The target is the recombination, repair and ssDNA binding protein UvsY: MSRAITVKVATPKVIKALETKLATIKTDYANQEKNEAKYQKDFEKYRKALADYAIANIKKATNIRTNHRSWNNSLNIDFDVDTSGADFPAEPQREFEQLHAHTYKEIVEDITNALTILKMTDEETVNASTMKQIARYL

The starting nanobody, numbered sequentially along its chain: QVQLQESGGGLVQAGGSLRLSCVASGRSISTFLQVWFRQAPGKERKFVAAILGRFTHHAESVKGRFTISRDNAKNTVHLQMNSLKPEDTAVYYCHSSDPKTGESYWGKGTQVTVSS

Predicted complex (target, then binder):
Amino acid sequence: MSRAITVKVATPKVIKALETKLATIKTDYANQEKNEAKYQKDFEKYRKALADYAIANIKKATNIRTNHRSWNNSLNIDFDVDTSGADFPAEPQREFEQLHAHTYKEIVEDITNALTILKMTDEETVNASTMKQIARYL
Amino acid sequence: QVQLQESGGGLVQAGGSLRLSCVASGRSISTFLQVWFRQAPGKERKFVAAILGRFTHHAESVKGRFTISRDNAKNTVHLQMNSLKPEDTAVYYCHSSDPKTGESYWGKGTQVTVSS
């Protein structure tokens, strides 16, 4: 196997890295609802800012299309405005991971099981084949 | 309470293969840590391989030649041993432990003898 690379990392260092990752994932998952609610609130503010921007620029709008729905007294207007200016609202971004409950449980189980086995071994370094199984969490 | 019984040991020539089995009875060991150890005459018992969930670890001396696996439907753990060497001669022990409680169980061992 010409692509196999032997990388030996100190076992205590790998254990500490996995413990840190496990704690981080649990904390992030526990805070996920709060973080999503904040994002949705920020996005509501962004939608209002978009509406204000559209109103402020409506006299320069192009491609105007209207639909008056007399059966429920409503008017829908579609139009384009230039968004290249510095005054166009910034779209909020999710700055946190969103984990499905199923995926979260798998990650926690994988890291926990790896820690159990690594803590029972007295090997000074973790070999490449073992590292391959956990590399995605480090 | 869990009881473990190893089987599949025997005499084999160098370069040959054996498949060890460890059957558990009493209750399911699907969530347990499963380990194979071996003990050569006059030597300390040594780690061979472990499996917990889907994570596996093999001792450097057997990496690439031995493979631990589990069949949860049969409540059984296997050790596939290929490219056997005289230095693999030992009594092989199955060990199961519950990571949650610390309860642990040993099998009685099965002899593997590799002749040159």

All structures and binding outcomes here are computed, and none is measured.

## Design 1: CDR2

Swapping L to E at position 52, G to Q at 53 and T to S at 56 presumably makes the binder inferior to the starting design, which remains the incumbent. L52 packs against the target's N113, T116 and I117. E52 loses the latter two and, though it hydrogen bonds to the target's Q133, sits near the like-charged D110. The pose shifts, and position 56 loses its backbone hydrogen bond to Q133. Trading hydrophobic contact for charge repulsion is a plausible cost.

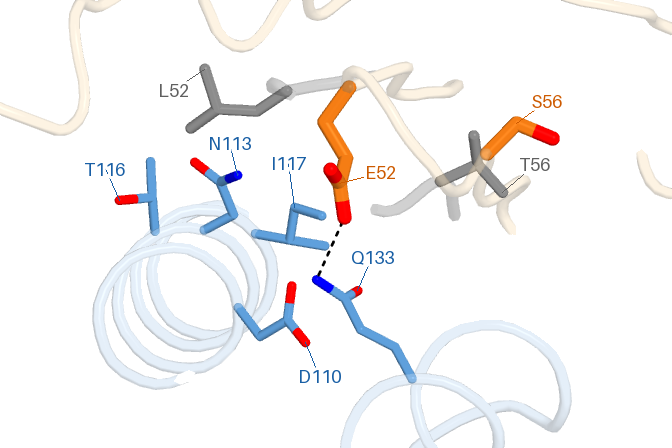
L to E at 52 and T to S at 56 near the target's D110, N113 and Q133, with old side chains gray, new ones orange and target residues blue. Here and below, any dashes link polar atoms that lie close in one sampled model; a bond that most other predictions lack is treated as absent in the text.

## Design 2: All three CDRs

Going from T to N at position 31, A to R at 59 and P to T at 99 is likely an improvement, and all three carry forward. A59 only grazes the target's E123, whereas R59 packs against it and forms a salt bridge with D122. N31 makes no steady contact, and T99 just brushes the target's T116. A positive charge beside that acidic loop is the obvious explanation, though it isn't tested alone.

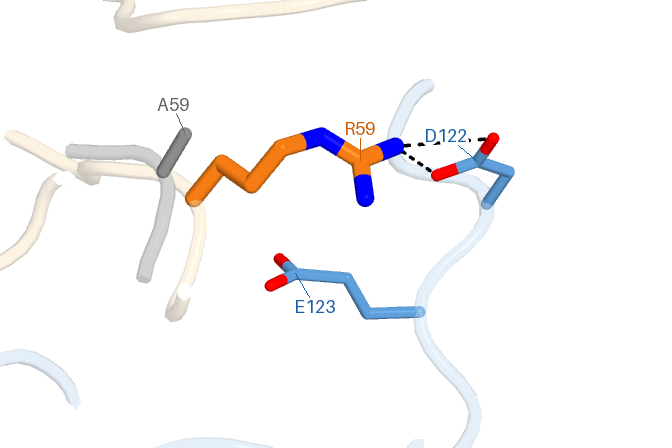
A to R at 59, with the target's D122 and E123.

## Design 3: CDR2

I to F at position 51, L to Y at 52 and H to K at 57 get flagged for a predicted affinity loss. Contacts at 51 and 52 change little, apart from a lost backbone hydrogen bond to the target's N113. H57 hydrogen bonds to the target's E123 and T130, while K57 forms a salt bridge with E123 but leaves T130 for L118 and T121. The added charge may not repay the lost bonds.

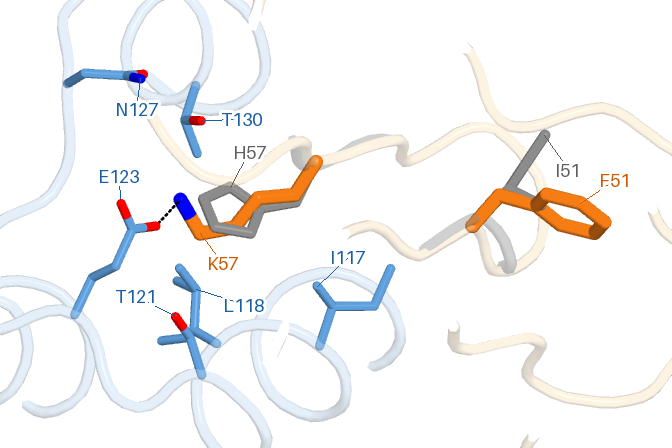
H to K at 57 and I to F at 51, with the target's I117, E123 and T130.

## Design 4: CDR2

With L to A at position 52, R to M at 54 and F to Y at 55, predicted binding falls far below the incumbent's. A52 no longer reaches the target's T116 and I117, and M54 cannot keep the salt bridge to D110. Y55 loses several target contacts, including A114, I117 and T130. Both packing and charge pairing suffer, so the blame can't be assigned from this design.

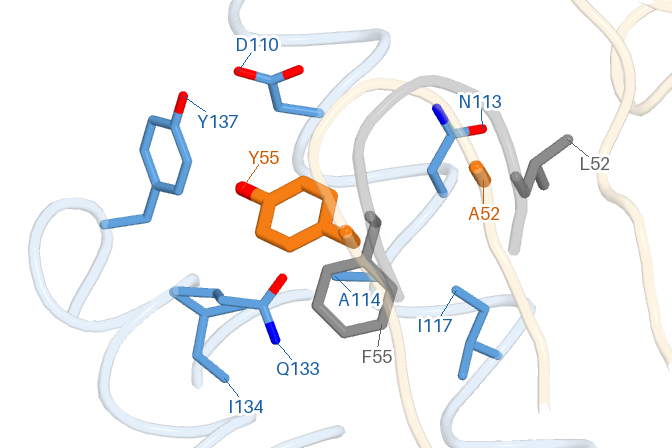
F to Y at 55 and L to A at 52, with the target's N113, I117 and I134.

## Design 5: Position 53

G to T at position 53 is likely a major setback. T53 gains a hydrogen bond to the target's N113, which glycine only skims, but the binder's L52 loses its backbone bond to that residue and F55 stops packing on it. A branched side chain may be hard to fit among these particular neighbors.

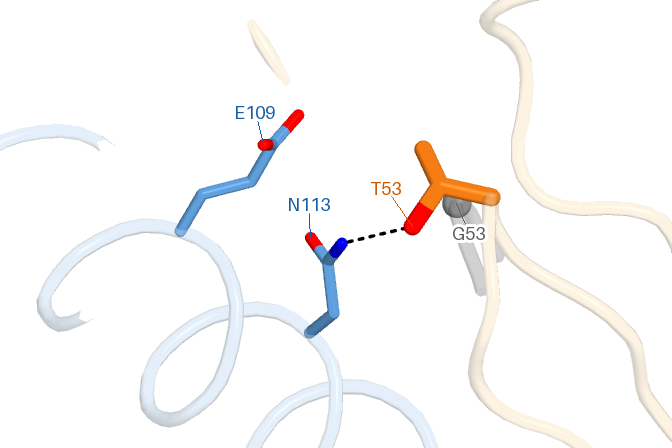
G to T at 53, with the target's E109 and N113.

## Design 6: Position 33

L to A at position 33 is flagged for a predicted affinity gain and joins the incumbent. L33 packs on the target's I117 and M120, which A33 touches only lightly. Meanwhile the binder's F47 gains packing on the target's T121 and a backbone hydrogen bond to D122, though V35 and K63 lose contacts. Perhaps the smaller side chain lets the framework settle better against the target.

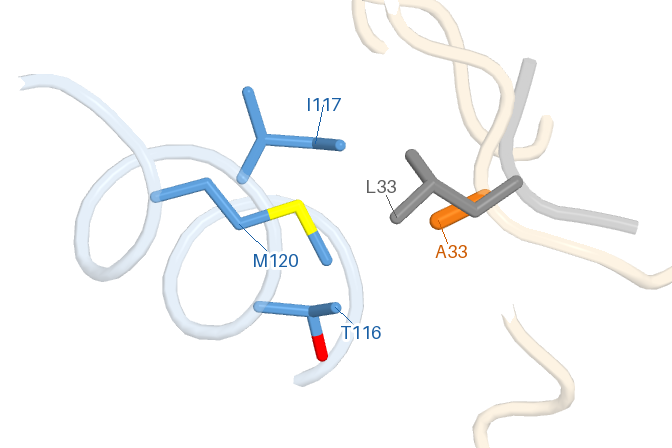
L to A at 33, with the target's T116, I117 and M120.

## Design 7: CDR2 and CDR3

Swapping T to N at position 56, H to R at 57 and T to Y at 99 leaves predicted binding weaker than the incumbent's. N56 keeps the backbone bond to the target's Q133, and Y99 adds packing on T112 and T116. R57 finds new hydrogen bonds, including to the target's T11 and T121, but abandons T130, and nearby binder residues lose contacts with D122, E123 and N127. As with lysine, a long side chain at 57 may disturb a network that histidine fits.

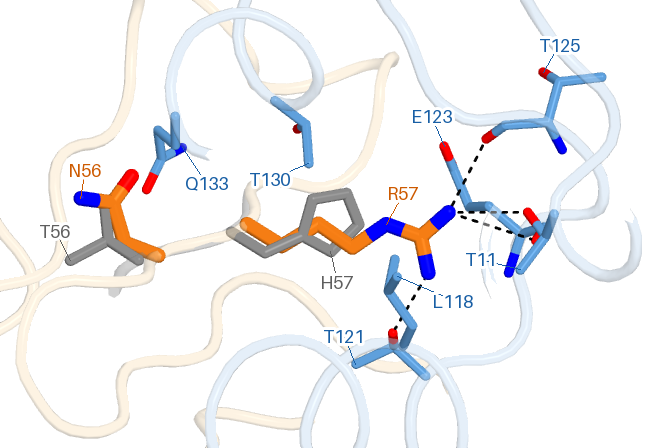
H to R at 57 and T to N at 56, with the target's T121, E123, T130 and Q133.

## Design 8: CDR1 and CDR2

A to S at position 33, L to N at 52 and G to N at 53 are likely a wash, so the incumbent stays. S33 and N53 remain marginal contacts. N52 gives up the target's T116 but hydrogen bonds to N113, and the binder's R54 gains a salt bridge with E106. Polar gains may offset the lost packing, which suggests leucine isn't essential at 52.

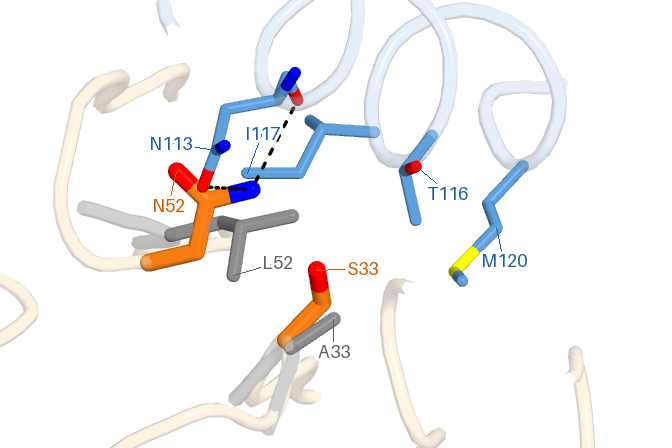
L to N at 52 and A to S at 33, with the target's N113, T116 and I117.

## Design 9: CDR2

R to S at position 54, F to M at 55 and R to A at 59 raise a flag for a large predicted affinity loss. The salt bridges to the target's D110 and D122 both vanish. Flexible M55 keeps the target's A114 and I134 but misses I117, L118, T130 and Q133, which the ring reaches. Any of these losses could matter.

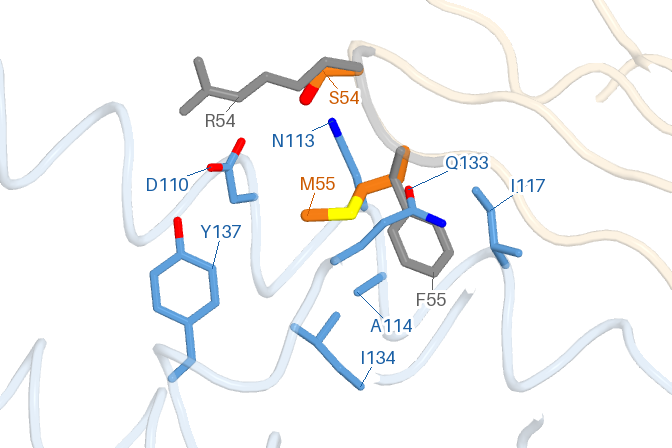
F to M at 55 and R to S at 54, with the target's D110, I117 and I134.

## Design 10: CDR2 and CDR3

After A to T at position 50, I to F at 51 and S to N at 97, modelled binding is far inferior to the incumbent's. Positions 50 and 51 meet the target's I117 much as before, and N97 packs on M120, which serine only brushes. The binder's F55 loses the target's T130, but the contacts don't explain a drop this large.

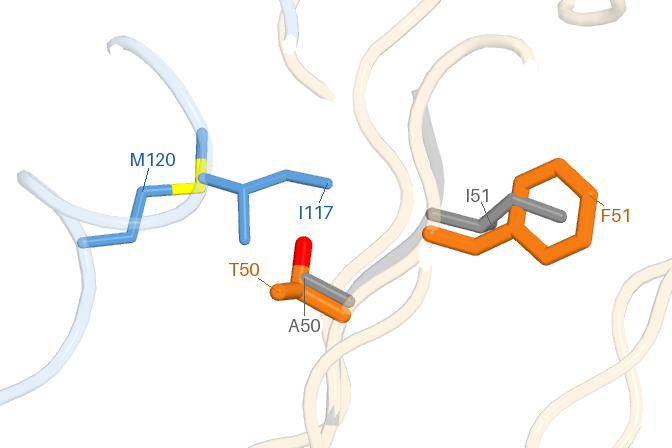
A to T at 50 and I to F at 51, with the target's I117 and M120.

## Design 11: Position 56

T to E at position 56 likely makes no real difference and isn't kept. The bond to the target's Q133 survives, as it uses the binder's backbone. A new salt bridge between the binder's K46 and the target's D122 brings no evident benefit.

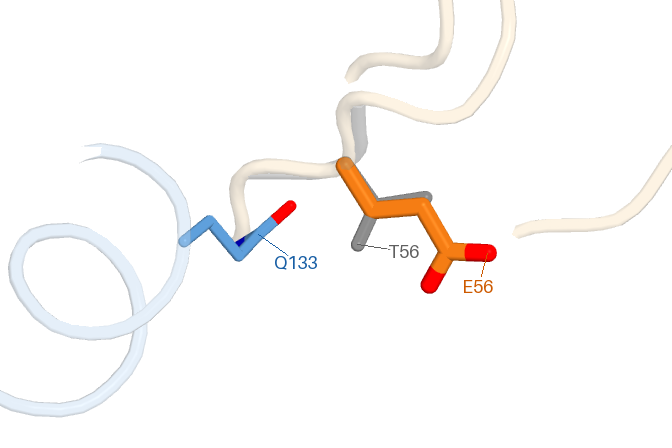
T to E at 56, with the target's Q133.

## Design 12: Position 56

The flag on T to P at position 56 is a steep predicted affinity loss. The backbone bond to the target's Q133 disappears, leaving only faint contact. Proline has no amide hydrogen to donate and restricts the backbone, which could explain why it costs so much where glutamate is tolerated.

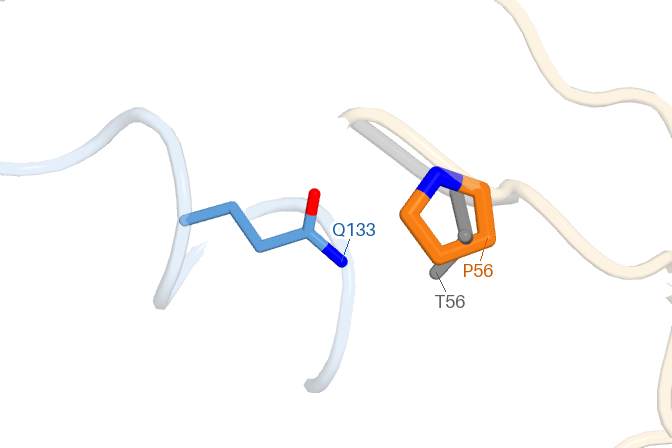
T to P at 56, with the target's Q133.

## Design 13: Position 32

F to M at position 32 leaves computed binding on par with the incumbent, which stays. Neither side chain makes steady contact with the target, so there is probably little to gain or lose.

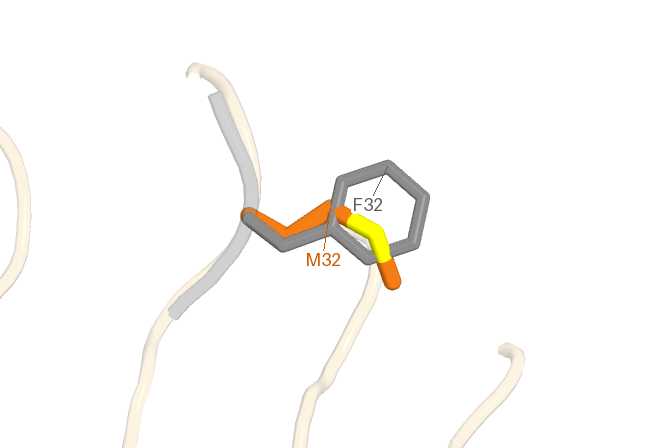
F to M at 32, with no target residue close enough to draw.

## Design 14: CDR1 and CDR2

Q to M at position 34, L to A at 52 and G to T at 53 are likely a step up, and this becomes the incumbent. Position 34 still makes no steady contact. A52 keeps only the target's N113, while T53 packs on E109 and bonds to N113 through its backbone. The binder's A33 now packs on the target's I117, and V35 and F37 on M120.

Threonine at 53 is predicted to hurt badly in design 5, where 33 and 52 are both leucine. Alanines there may give it room, although a contribution from M34 can't be excluded.

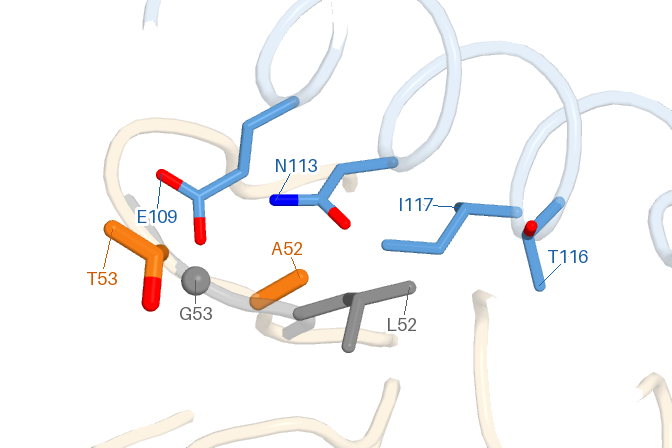
L to A at 52 and G to T at 53, with the target's E109, N113 and I117.

## Design 15: Position 51

I to V at position 51 is flagged as a probable no-op for predicted affinity and isn't adopted. Both residues only graze the target's I117, so trimming one carbon apparently costs little.

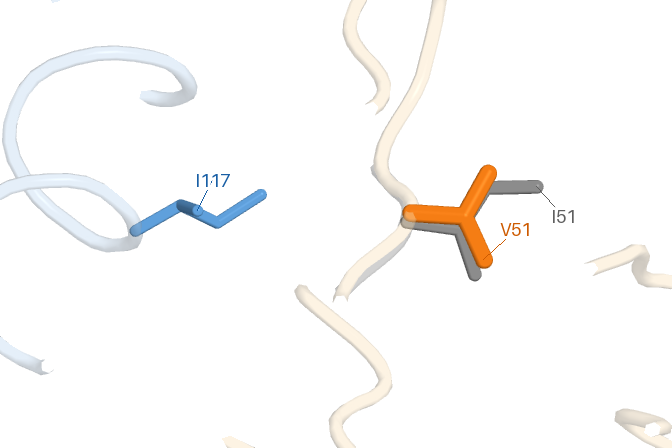
I to V at 51, with the target's I117.

## Design 16: CDR2 and CDR3

Swapping A to I at position 52, T to L at 53 and T to E at 99 is predicted to make the binder inferior to the incumbent. I52 reaches the target's I117, but L53 lacks the backbone bond to N113 and E99 loosens from T116. The binder's A33 and F37 also lose packing. Two bulky neighbors may crowd this stretch of target helix.

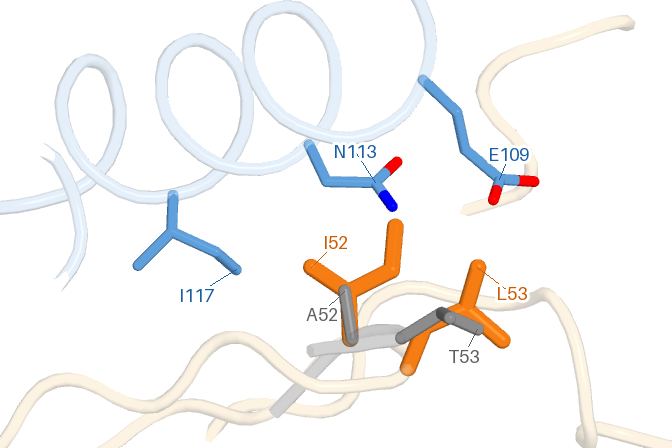
T to L at 53 and A to I at 52, with the target's E109, N113 and I117.

## Design 17: Position 35

V to S at position 35 is likely a wash, and valine stays. Packing on the target's M120 fades to a light touch, perhaps tolerably because other binder residues also cover that methionine.

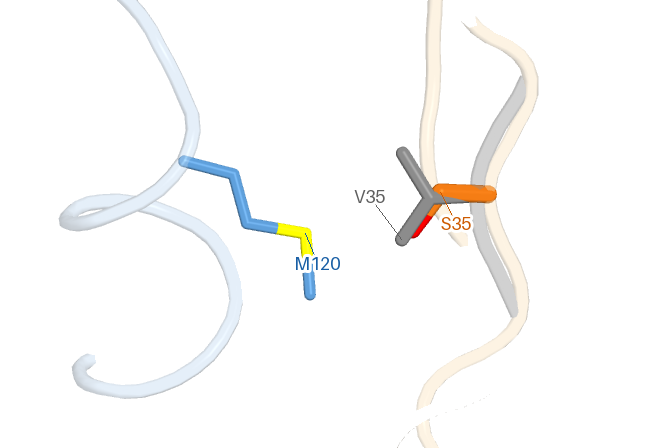
V to S at 35, with the target's M120.

## Design 18: Position 55

F to Y at position 55 draws a flag for a large predicted affinity loss. Y55 hydrogen bonds to the backbone of the target's Q133 and touches D110, but loses A114, I117, L118 and T130. The added hydroxyl probably doesn't fit this largely hydrophobic pocket and displaces the ring. This swap alone could account for design 4's result.

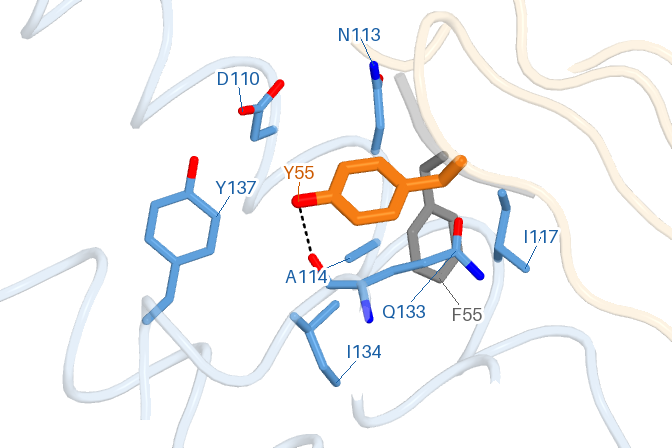
F to Y at 55, with the target's A114, I117, Q133 and I134.

## The overall best

Design 14 comes out on top, with a confidently modelled interface and far better predicted binding than the start. It carries N31, A33, M34, A52, T53, R59 and T99: QVQLQESGGGLVQAGGSLRLSCVASGRSISNFAMVWFRQAPGKERKFVAAIATRFTHHRESVKGRFTISRDNAKNTVHLQMNSLKPEDTAVYYCHSSDTKTGESYWGKGTQVTVSS

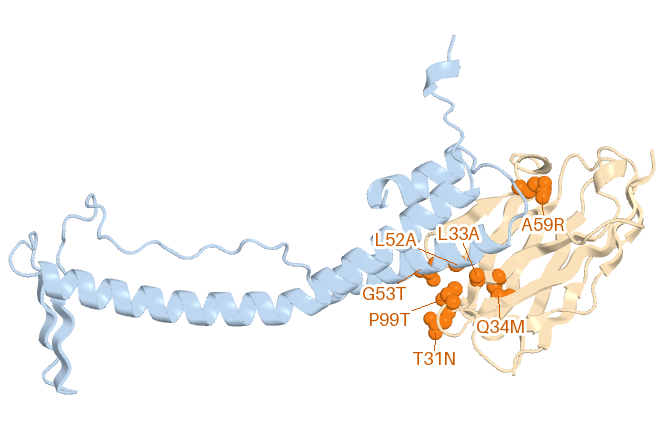
The final complex, with the target pale blue, the binder pale orange and side chains that differ from the start as orange spheres.

## What the predictions favor

CDR2 carries most of the interface. The predictions favor phenylalanine at 55, among the target's A114, I117, L118, T130 and I134, and a residue at 56 whose backbone can bond to Q133. They also lean toward H57 for the target's E123 and T130, and arginines at 54 and 59 for the acidic patches at E109/D110 and D122, though these three are only changed in combination.

Near the target's I117 and N113, small side chains are favored: alanine at 33, and alanine at 52 alongside T53. The binder's V35, F37 and F47 cover the target's M120. Positions 32, 35 and 51 each tolerate a modest swap.

The clearest things to avoid are tyrosine at 55, proline at 56, and threonine at 53 while 33 and 52 are still leucine. With less certainty, the predictions also disfavor long basic residues at 57 and an acid at 52, close to the target's D110.